Reading a nanobody against a helical target, round by round

The surface this binder covers is a mostly helical face of a DUF3562 domain-containing protein from Cupriavidus. It mixes greasy and aromatic side chains with charged ones, glutamates and arginines in particular. The binder is a nanobody, a single antibody domain that reaches its target mainly through three loops, CDR1, CDR2 and CDR3. Every structure and every verdict on binding below is computed, and nothing has been measured at the bench.

Target sequence: MKHDSDEGRELEIRNVLINKWDPIGIKDVPEARDEYDSYIPAILELIERGADLDVLSSYLVWVEAERIGLPVRLAIAKEVANELLTHNRSH

Starting binder sequence: QVQLQESGGGLVQAGGSLRLSCTVSGRDLDAVAMGWFRQAAGKGREFVAAMELFNDTTYHTDSVKGRFTISKDSAKNTMYLQMNSLKPEDTAVYYCAHGSRLLNLNRPETYNNWGQGTQVTVSS

Modelled complex:
Amino acid sequence: MKHDSDEGRELEIRNVLINKWDPIGIKDVPEARDEYDSYIPAILELIERGADLDVLSSYLVWVEAERIGLPVRLAIAKEVANELLTHNRSH
Amino acid sequence: QVQLQESGGGLVQAGGSLRLSCTVSGRDLDAVAMGWFRQAAGKGREFVAAMELFNDTTYHTDSVKGRFTISKDSAKNTMYLQMNSLKPEDTAVYYCAHGSRLLNLNRPETYNNWGQGTQVTVSS
Repeated sequence: MKHDSDEGRELEIRNVLINKWDPIGIKDVPEARDEYDSYIPAILELIERGADLDVLSSYLVWVEAERIGLPVRLAIAKEVANELLTHNRSH
Repeated sequence: QVQLQESGGGLVQAGGSLRLSCTVSGRDLDAVAMGWFRQAAGKGREFVAAMELFNDTTYHTDSVKGRFTISKDSAKNTMYLQMNSLKPEDTAVYYCAHGSRLLNLNRPETYNNWGQGTQVTVSS
């Protein structure tokens, strides 16, 4: 059985990615709630190894440019990364 | 589907240099790391070098530090392994690998996709 906190962290990350990051604009499409799920494992691993704001935002902009093929939105990526770190930071 | 193809292997004298290439075809939206492993006759796959794709972070096993450099060209979807000051003990089949994990990049189990391998032979 997975830890309840792990599922809660994954759900919290999914919600931030959908509602705050959302580079392709699918937040109002209920059928697409899992669109960003493939990025969650890397985000969790970065948080686990103590990545700071610059490192985590670099991952988000890299996904925008290299995986999705969209213009980089650094200011939004930093806001999203800060929210992810604030809610999911370990000691 | 994702395919990896190594090239650049061959026969070289000790002290020489080779550059291996690993070209990725297709799309792997999950991949965040790439690595080089090698397998000498009768042995298991040994970690050589790895890199994280979203930044400049690279890793090398101790025996190749200062001699081998991993790099990439994102526009060509190609990863490289520059091998300098080659030694007979570097003789092996070299494999590139592609993975969705950022932890334990020195373990073969971390990687999801593998190339077919290219032979490097270093003569004394």

Residues are numbered sequentially along each chain. In the starting model, three binder loops share the work. In CDR1, R27 and the backbone of A31 hydrogen-bond to the target's R67, L29 rests against that same arginine, and V32 sits against the target's W62. In CDR2, E52 forms a salt bridge with the target's R49, L53 meets W62, and F54 nestles among L46, V55, S58, Y59 and W62. In CDR3, R101 pairs with the target's E45, L102 reaches A42 and L46, and L103 lies along E45. Each round mutates the best design so far, and you can guess each answer before reading on.

The first round combines L29Q, L53F, F54P and N55Y. On the binder, L29 touches the target's R67, L53 touches W62, F54 fills the greasy patch, and N55 only grazes R49. Is predicted binding to the target preserved, improved, or reduced following these four mutations? Reduced, and by a wide margin, according to the prediction. The starting design remains the best design so far. The modelling finds no trustworthy placement for the variant, so its new contacts are unknown. One likely factor is F54P, since proline is much smaller than phenylalanine and offers less surface to the patch.

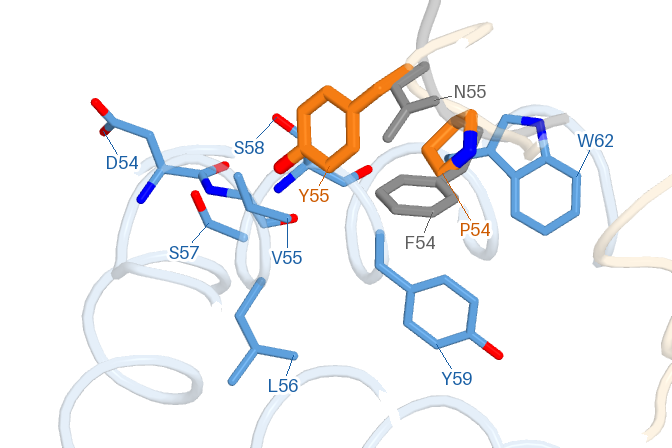
Close-up of F54P and N55Y laid onto the earlier design's pose, near the target's V55, S58, Y59 and W62, with the old side chains gray, the new ones orange and the target's residues blue. Dashes in these pictures mark polar contacts in a single prediction; some don't hold up in repeat predictions, and the text doesn't count them.

The next round tries L53Y, F54I and L103P. The first two alter the binder residues that meet W62 and the greasy patch, and the third replaces a leucine lying against the target's E45. Is this variant worth synthesizing if the goal is a binder predicted to hold on more tightly? No, it probably binds far worse, and the best design so far is unchanged. Again the predicted pose can't be trusted. Isoleucine is smaller than phenylalanine and may cover less of the patch, though the three mutations can't be separated.

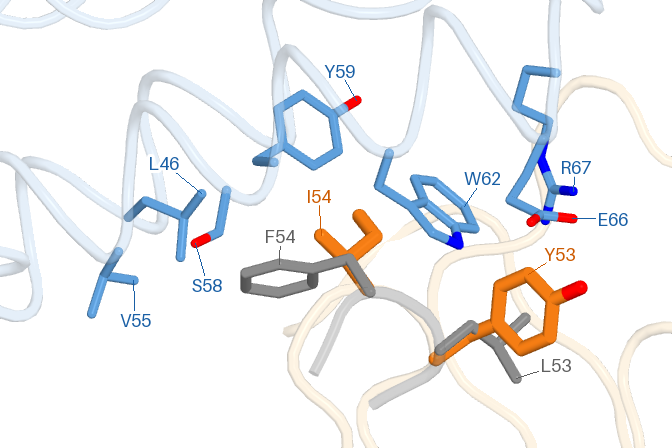
Close-up of F54I and L53Y laid onto the earlier design's pose, near the target's L46, V55, S58, Y59 and W62.

Now two acidic residues change, D30T and E52D. The binder's D30 only brushes the target's S38, while E52 holds the salt bridge with R49. What consequence does the pair have for predicted binding? Binding becomes much weaker in the prediction, and neither mutation is kept. No reliable interface emerges to inspect. Aspartate keeps the negative charge of glutamate but is shorter, so it may not reach R49 as well.

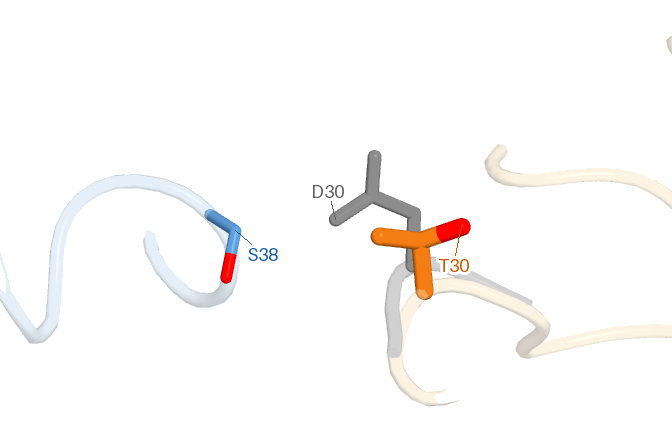
Close-up of D30T laid onto the earlier design's pose, beside the target's S38.

Another round returns to E52, this time as E52I, together with D28N. The binder's D28 has only slight contact with the target's R67. Does this pair make a better binder? No, a much worse one by prediction, so the best design so far stands. The variant's position on the target is left uncertain. Isoleucine carries no charge to pair with R49, which probably hurts.

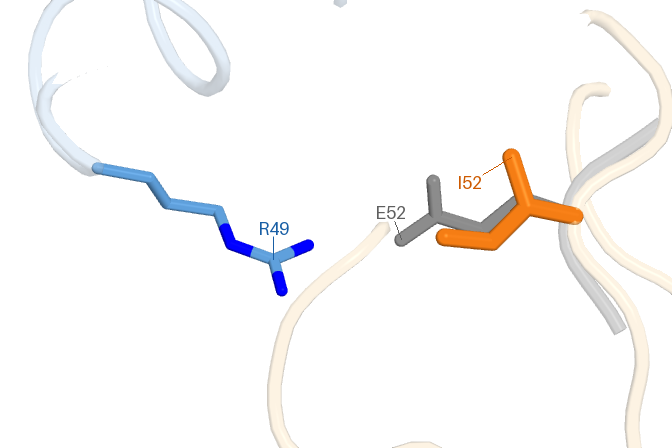
Close-up of E52I beside the target's R49.

D30G, V32L and L103R come next. D30 is the light neighbor of the target's S38, V32 sits against W62, and L103 lies along E45. If this variant were made, would it lose grip on the target? Yes, its grip is expected to loosen greatly, and all three mutations are dropped. There is no dependable pose to read. Simple charge doesn't explain the result, because a positive arginine should suit the negative E45, and nothing here shows which mutation does the damage.

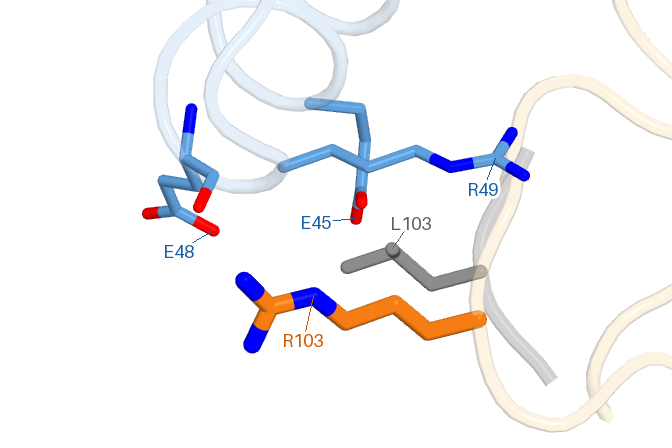
Close-up of L103R near the target's E45, E48 and R49.

The following round pairs V32R with L102Q. V32 still rests on the target's W62, and L102 packs against A42 and L46 while its backbone hydrogen-bonds to E45. Should this variant be prioritized when choosing which binders to make? No, deprioritize it; predicted binding falls sharply, and the best design so far is kept. The modelled complex is too uncertain to give contacts. Glutamine is polar where leucine is greasy, a probable mismatch with A42 and L46.

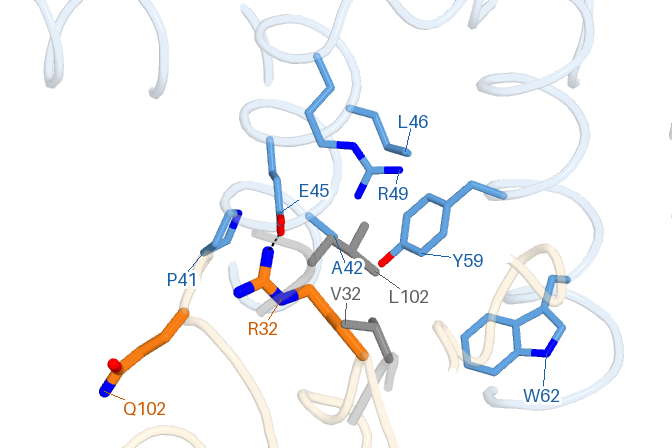
Close-up of V32R and L102Q near the target's A42, E45, L46, Y59 and W62.

Two leucines now become basic, through L29R and L103K. Before the change, L29 packs on the target's R67 and L103 on E45. Is predicted binding preserved, improved, or reduced? Improved, the prediction says, and both mutations are carried forward in a new best design so far. R29 now forms a salt bridge with the target's E35, K103 stays against E45, and the backbone of L102 gains a hydrogen bond to R49. The likely gain is positive charge placed near the target's negative charge, though the round doesn't show how much each mutation adds.

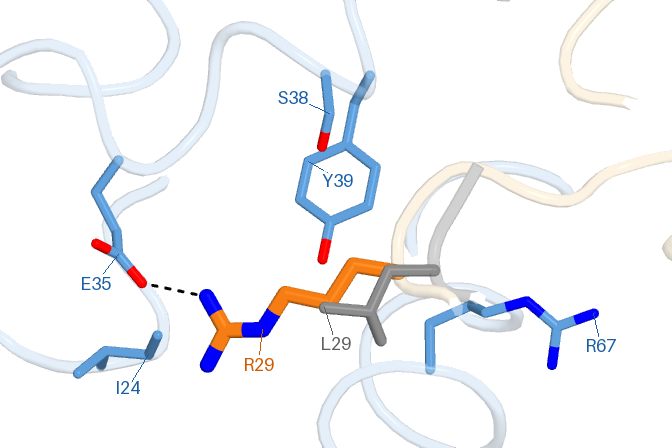
Close-up of L29R near the target's E35, S38, Y39 and R67.

From this new design, the next round tests R29N with E52Q. R29 holds the salt bridge to the target's E35, and E52 the one to R49. Is the variant worth synthesizing if stronger predicted binding is the aim? No, it probably binds far worse, and the best design so far is retained. Its pose can't be relied on. Both replacements are neutral, so neither can form the salt bridge that was there before, a plausible cause of the loss.

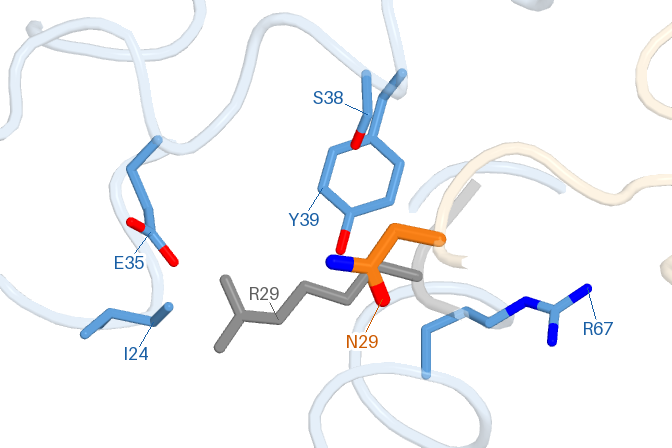
Close-up of R29N near the target's E35, S38, Y39 and R67.

A broader round takes in R29P, E52I, G99S and K103R. The same two salt bridges are at stake, K103 lies on the target's E45, and G99 has no steady contact with the target. What consequence does this set have for predicted binding? Binding becomes much weaker by prediction, and nothing is carried forward. The variant gives no clear view of an interface. Losing the charges at R29 and E52 probably matters, but the set can't be untangled.

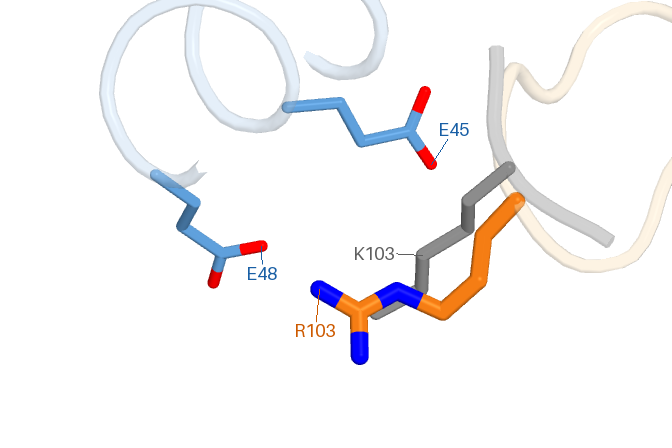
Close-up of K103R laid onto the earlier design's pose, near the target's E45 and E48.

A31E, F54Y, L102Y and K103Y arrive together. The backbone of A31 hydrogen-bonds to the target's R67, F54 fills the greasy patch, L102 packs on A42 and L46, and K103 lies against E45. Does this set make a better binder? No, a far worse one in the computed ranking, and the best design so far doesn't move. No confident contacts can be listed. Tyrosine is much bulkier than leucine, and may crowd the spot that L102 occupies.

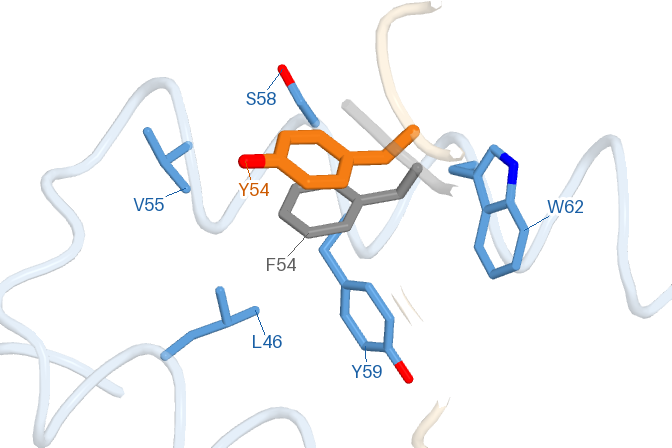
Close-up of F54Y near the target's L46, V55, S58, Y59 and W62.

The next set is E52T, Y59F, R101S and L102P. E52 pairs with the target's R49, the binder's own Y59 barely meets R49, R101 packs on P41 and pairs with E45, and L102 sits on A42 and L46. If this variant were made, would it lose grip? Yes, its grip is predicted to loosen greatly, so the earlier design holds its place. How it would sit is unresolved. Serine has no charge to offer E45, which may be part of the trouble.

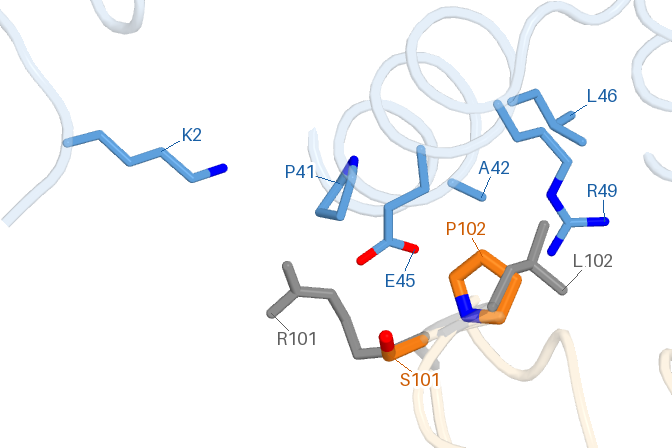
Close-up of L102P and R101S laid onto the earlier design's pose, near the target's P41, A42, E45, L46 and R49.

Now consider R27N, V32L and R101D. In the best design so far, R27 only skims the target's R67 and I68, V32 packs on Y59, and R101 pairs with E45. Should this variant be prioritized? No, deprioritize it; binding is expected to fall sharply, and the three mutations are set aside. The prediction doesn't commit to a pose. R101D puts a negative charge where a positive one faced E45, so repulsion is a reasonable suspicion.

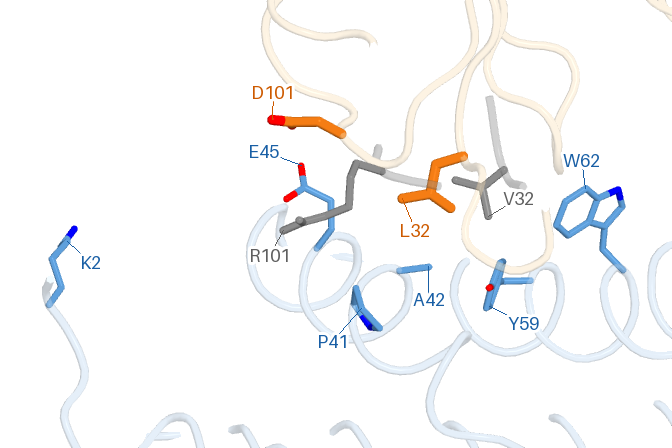
Close-up of V32L and R101D near the target's P41, E45, Y59 and W62.

L53Y returns, now with R101F. L53 packs on the target's W62, and R101 covers P41 and pairs with E45. Is predicted binding preserved, improved, or reduced? Strongly reduced, by prediction, and the best design so far remains. This time the contacts can be read. Y53 still packs on W62 and F101 still packs on P41, but the salt bridge to E45 is gone. L102 now packs on E45, yet its backbone loses the hydrogen bond there. Phenylalanine has no charge to pair with E45, the likeliest reason, though L53Y may contribute.

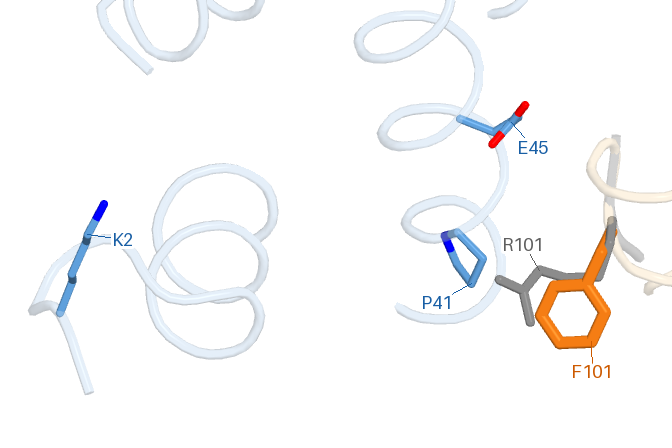
Close-up of R101F near the target's P41 and E45.

Another round enlarges two side chains, V32F and F54W, and adds Y59Q and L102H. V32 packs on the target's Y59, F54 fills the greasy patch, the binder's Y59 barely touches R49, and L102 packs on A42 and L46. Is this variant worth synthesizing in the hope of a better predicted binder? No, it probably binds far worse, and none of it is kept. Its interface can't be modelled with confidence. The extra bulk of phenylalanine and tryptophan may fit poorly in an already filled area.

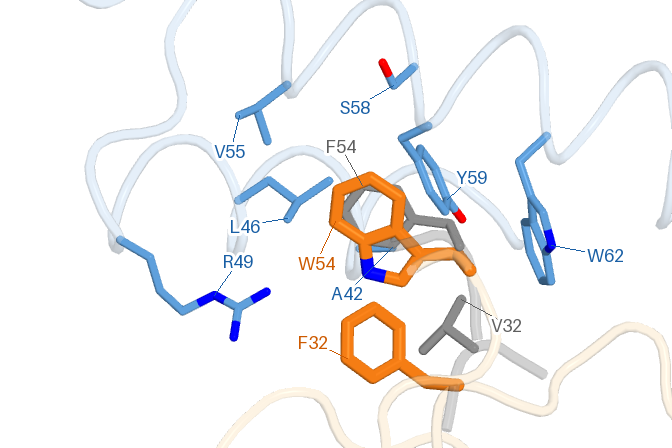
Close-up of F54W and V32F near the target's L46, V55, S58, Y59 and W62.

The same area changes differently with V32N, F54M and D56G. V32 packs on the target's Y59, F54 spans L46, V55, S58, Y59 and W62, and D56 has no steady contact. What consequence does the trio have for predicted binding? Binding becomes stronger, the prediction says, and all three mutations enter the new best design so far. N32 packs on Y59 and also hydrogen-bonds to it, while M54 keeps only Y59 and W62. Elsewhere, R27 packs on R67, R29 gains contacts with Y39 and I68, and A31 loses its backbone hydrogen bond to R67. Asparagine can hydrogen-bond through its side chain and valine can't, which may help, but the three mutations aren't separated.

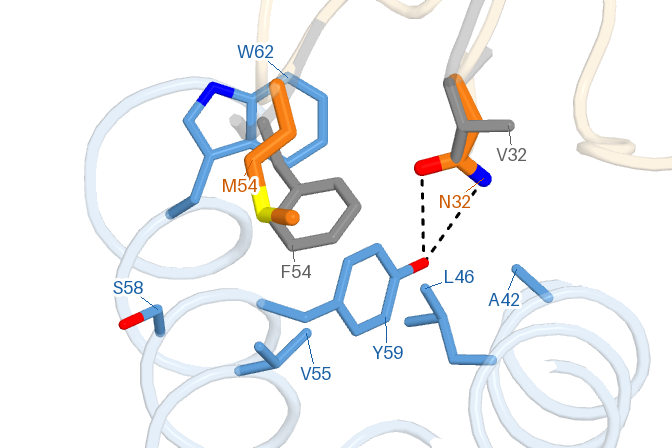
Close-up of F54M and V32N near the target's L46, V55, S58, Y59 and W62.

From there, a round tries R27H, N32W, M54Y and K103N. R27 packs on the target's R67, N32 hydrogen-bonds to Y59, M54 packs on Y59 and W62, and K103 lies on E45 with a salt bridge to E48. Does this set make a better binder? No, a far worse one by prediction, and the best design so far is untouched. The resulting pose is too doubtful to interpret. K103N removes a positive charge beside two glutamates, one probable cost among several.

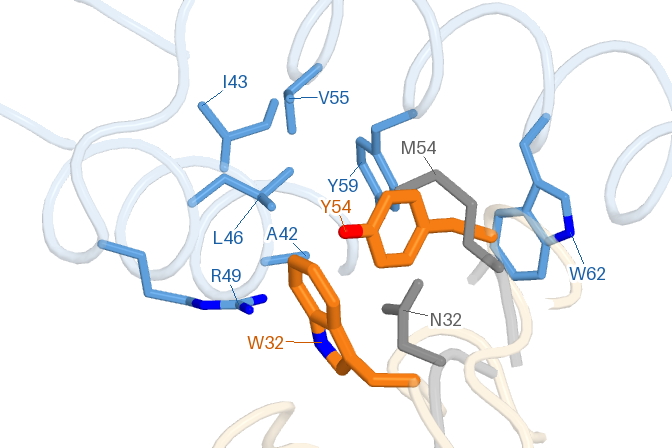
Close-up of N32W and M54Y near the target's L46, V55, Y59 and W62.

CDR1 alone changes in R29G, D30S and A31V. R29 pairs with the target's E35 and also meets Y39 and I68, D30 packs on S38 and Y39, and A31 lightly touches W62 and R67. If this variant were made, would it lose grip? Yes, its grip is predicted to loosen greatly, and the mutations are discarded. No firm set of contacts replaces the old one. Glycine has no side chain with which to reach E35 or I68, a likely part of the loss.

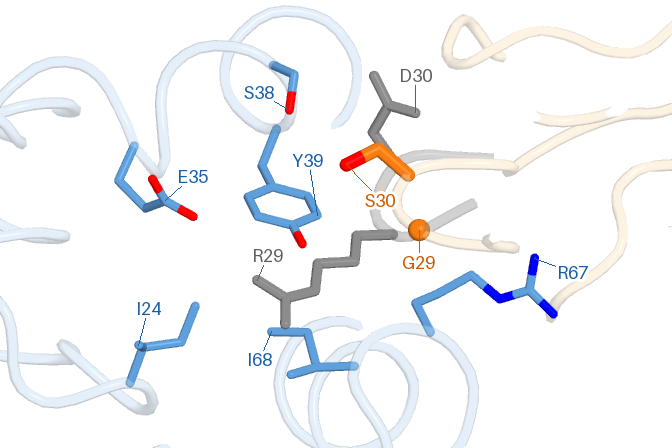
Close-up of R29G and D30S laid onto the earlier design's pose, near the target's E35, S38, Y39 and I68.

The next round combines D28N, M34T, G99S and N104G. D28 barely touches the target's R67, and the other three have no steady contact with the target. Should this variant be prioritized? Yes, prioritize it; predicted binding rises, and all four mutations are carried forward. N28 still only grazes R67, and the other positions still make no steady contact. The contacts at these positions don't explain the gain.

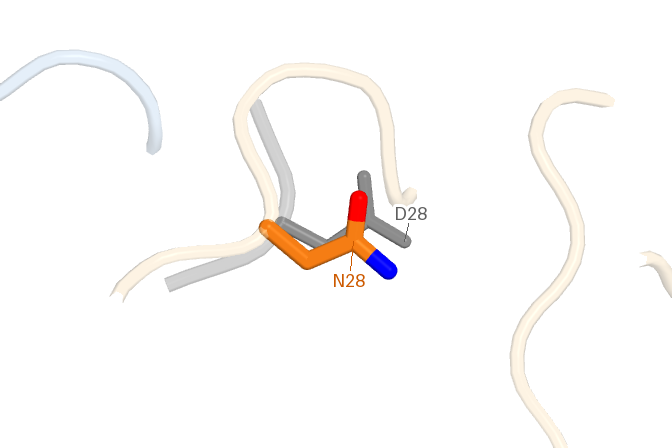
Close-up of D28N, with no target residue close enough to be drawn.

That design is the overall best, and it is predicted to be far better than the starting one.

Best binder sequence: QVQLQESGGGLVQAGGSLRLSCTVSGRNRDANATGWFRQAAGKGREFVAAMELMNGTTYHTDSVKGRFTISKDSAKNTMYLQMNSLKPEDTAVYYCAHSSRLKGLNRPETYNNWGQGTQVTVSS

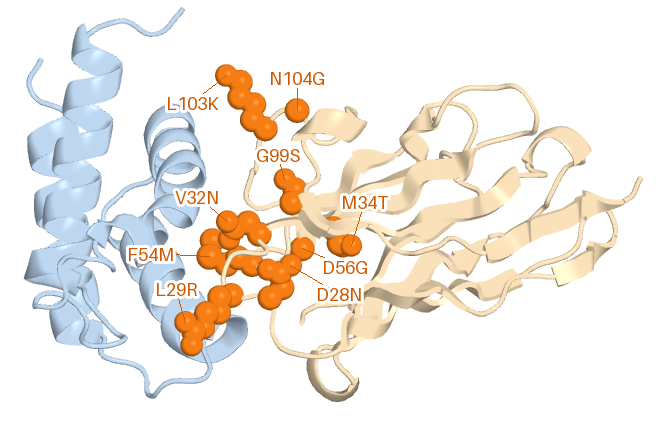
The whole final complex, with the target pale blue, the binder pale orange, and the side chains that differ from the start shown as orange spheres.

What does this target want from a binder? The predictions favor charge facing opposite charge. Keep glutamate at E52 to meet the target's R49; aspartate, isoleucine, glutamine and threonine all appear in variants that rank far worse. Keep arginine at R101 for E45, since the sets with serine, aspartate or phenylalanine there all rank far worse. Arginine at position 29 and lysine at 103 arrive together in an improved design, near E35 and E45. Arginine at 103 is not a proven substitute, because both sets containing it fall far behind in the predictions.

Around the target's Y59 and W62, the predictions favor N32, L53 and M54, which combine packing with a hydrogen bond from N32. Avoid assuming that a larger aromatic side chain helps here, as every set that adds one at these positions ranks far worse. Keep a greasy leucine at L102 for A42 and L46, and keep D30, which hydrogen-bonds to S38 in the best model. Most of these mutations were tried in groups, so treat the advice on single positions as provisional. Positions away from the interface deserve attention too, since D28N, M34T, G99S and N104G together improve the prediction with no new contacts of their own.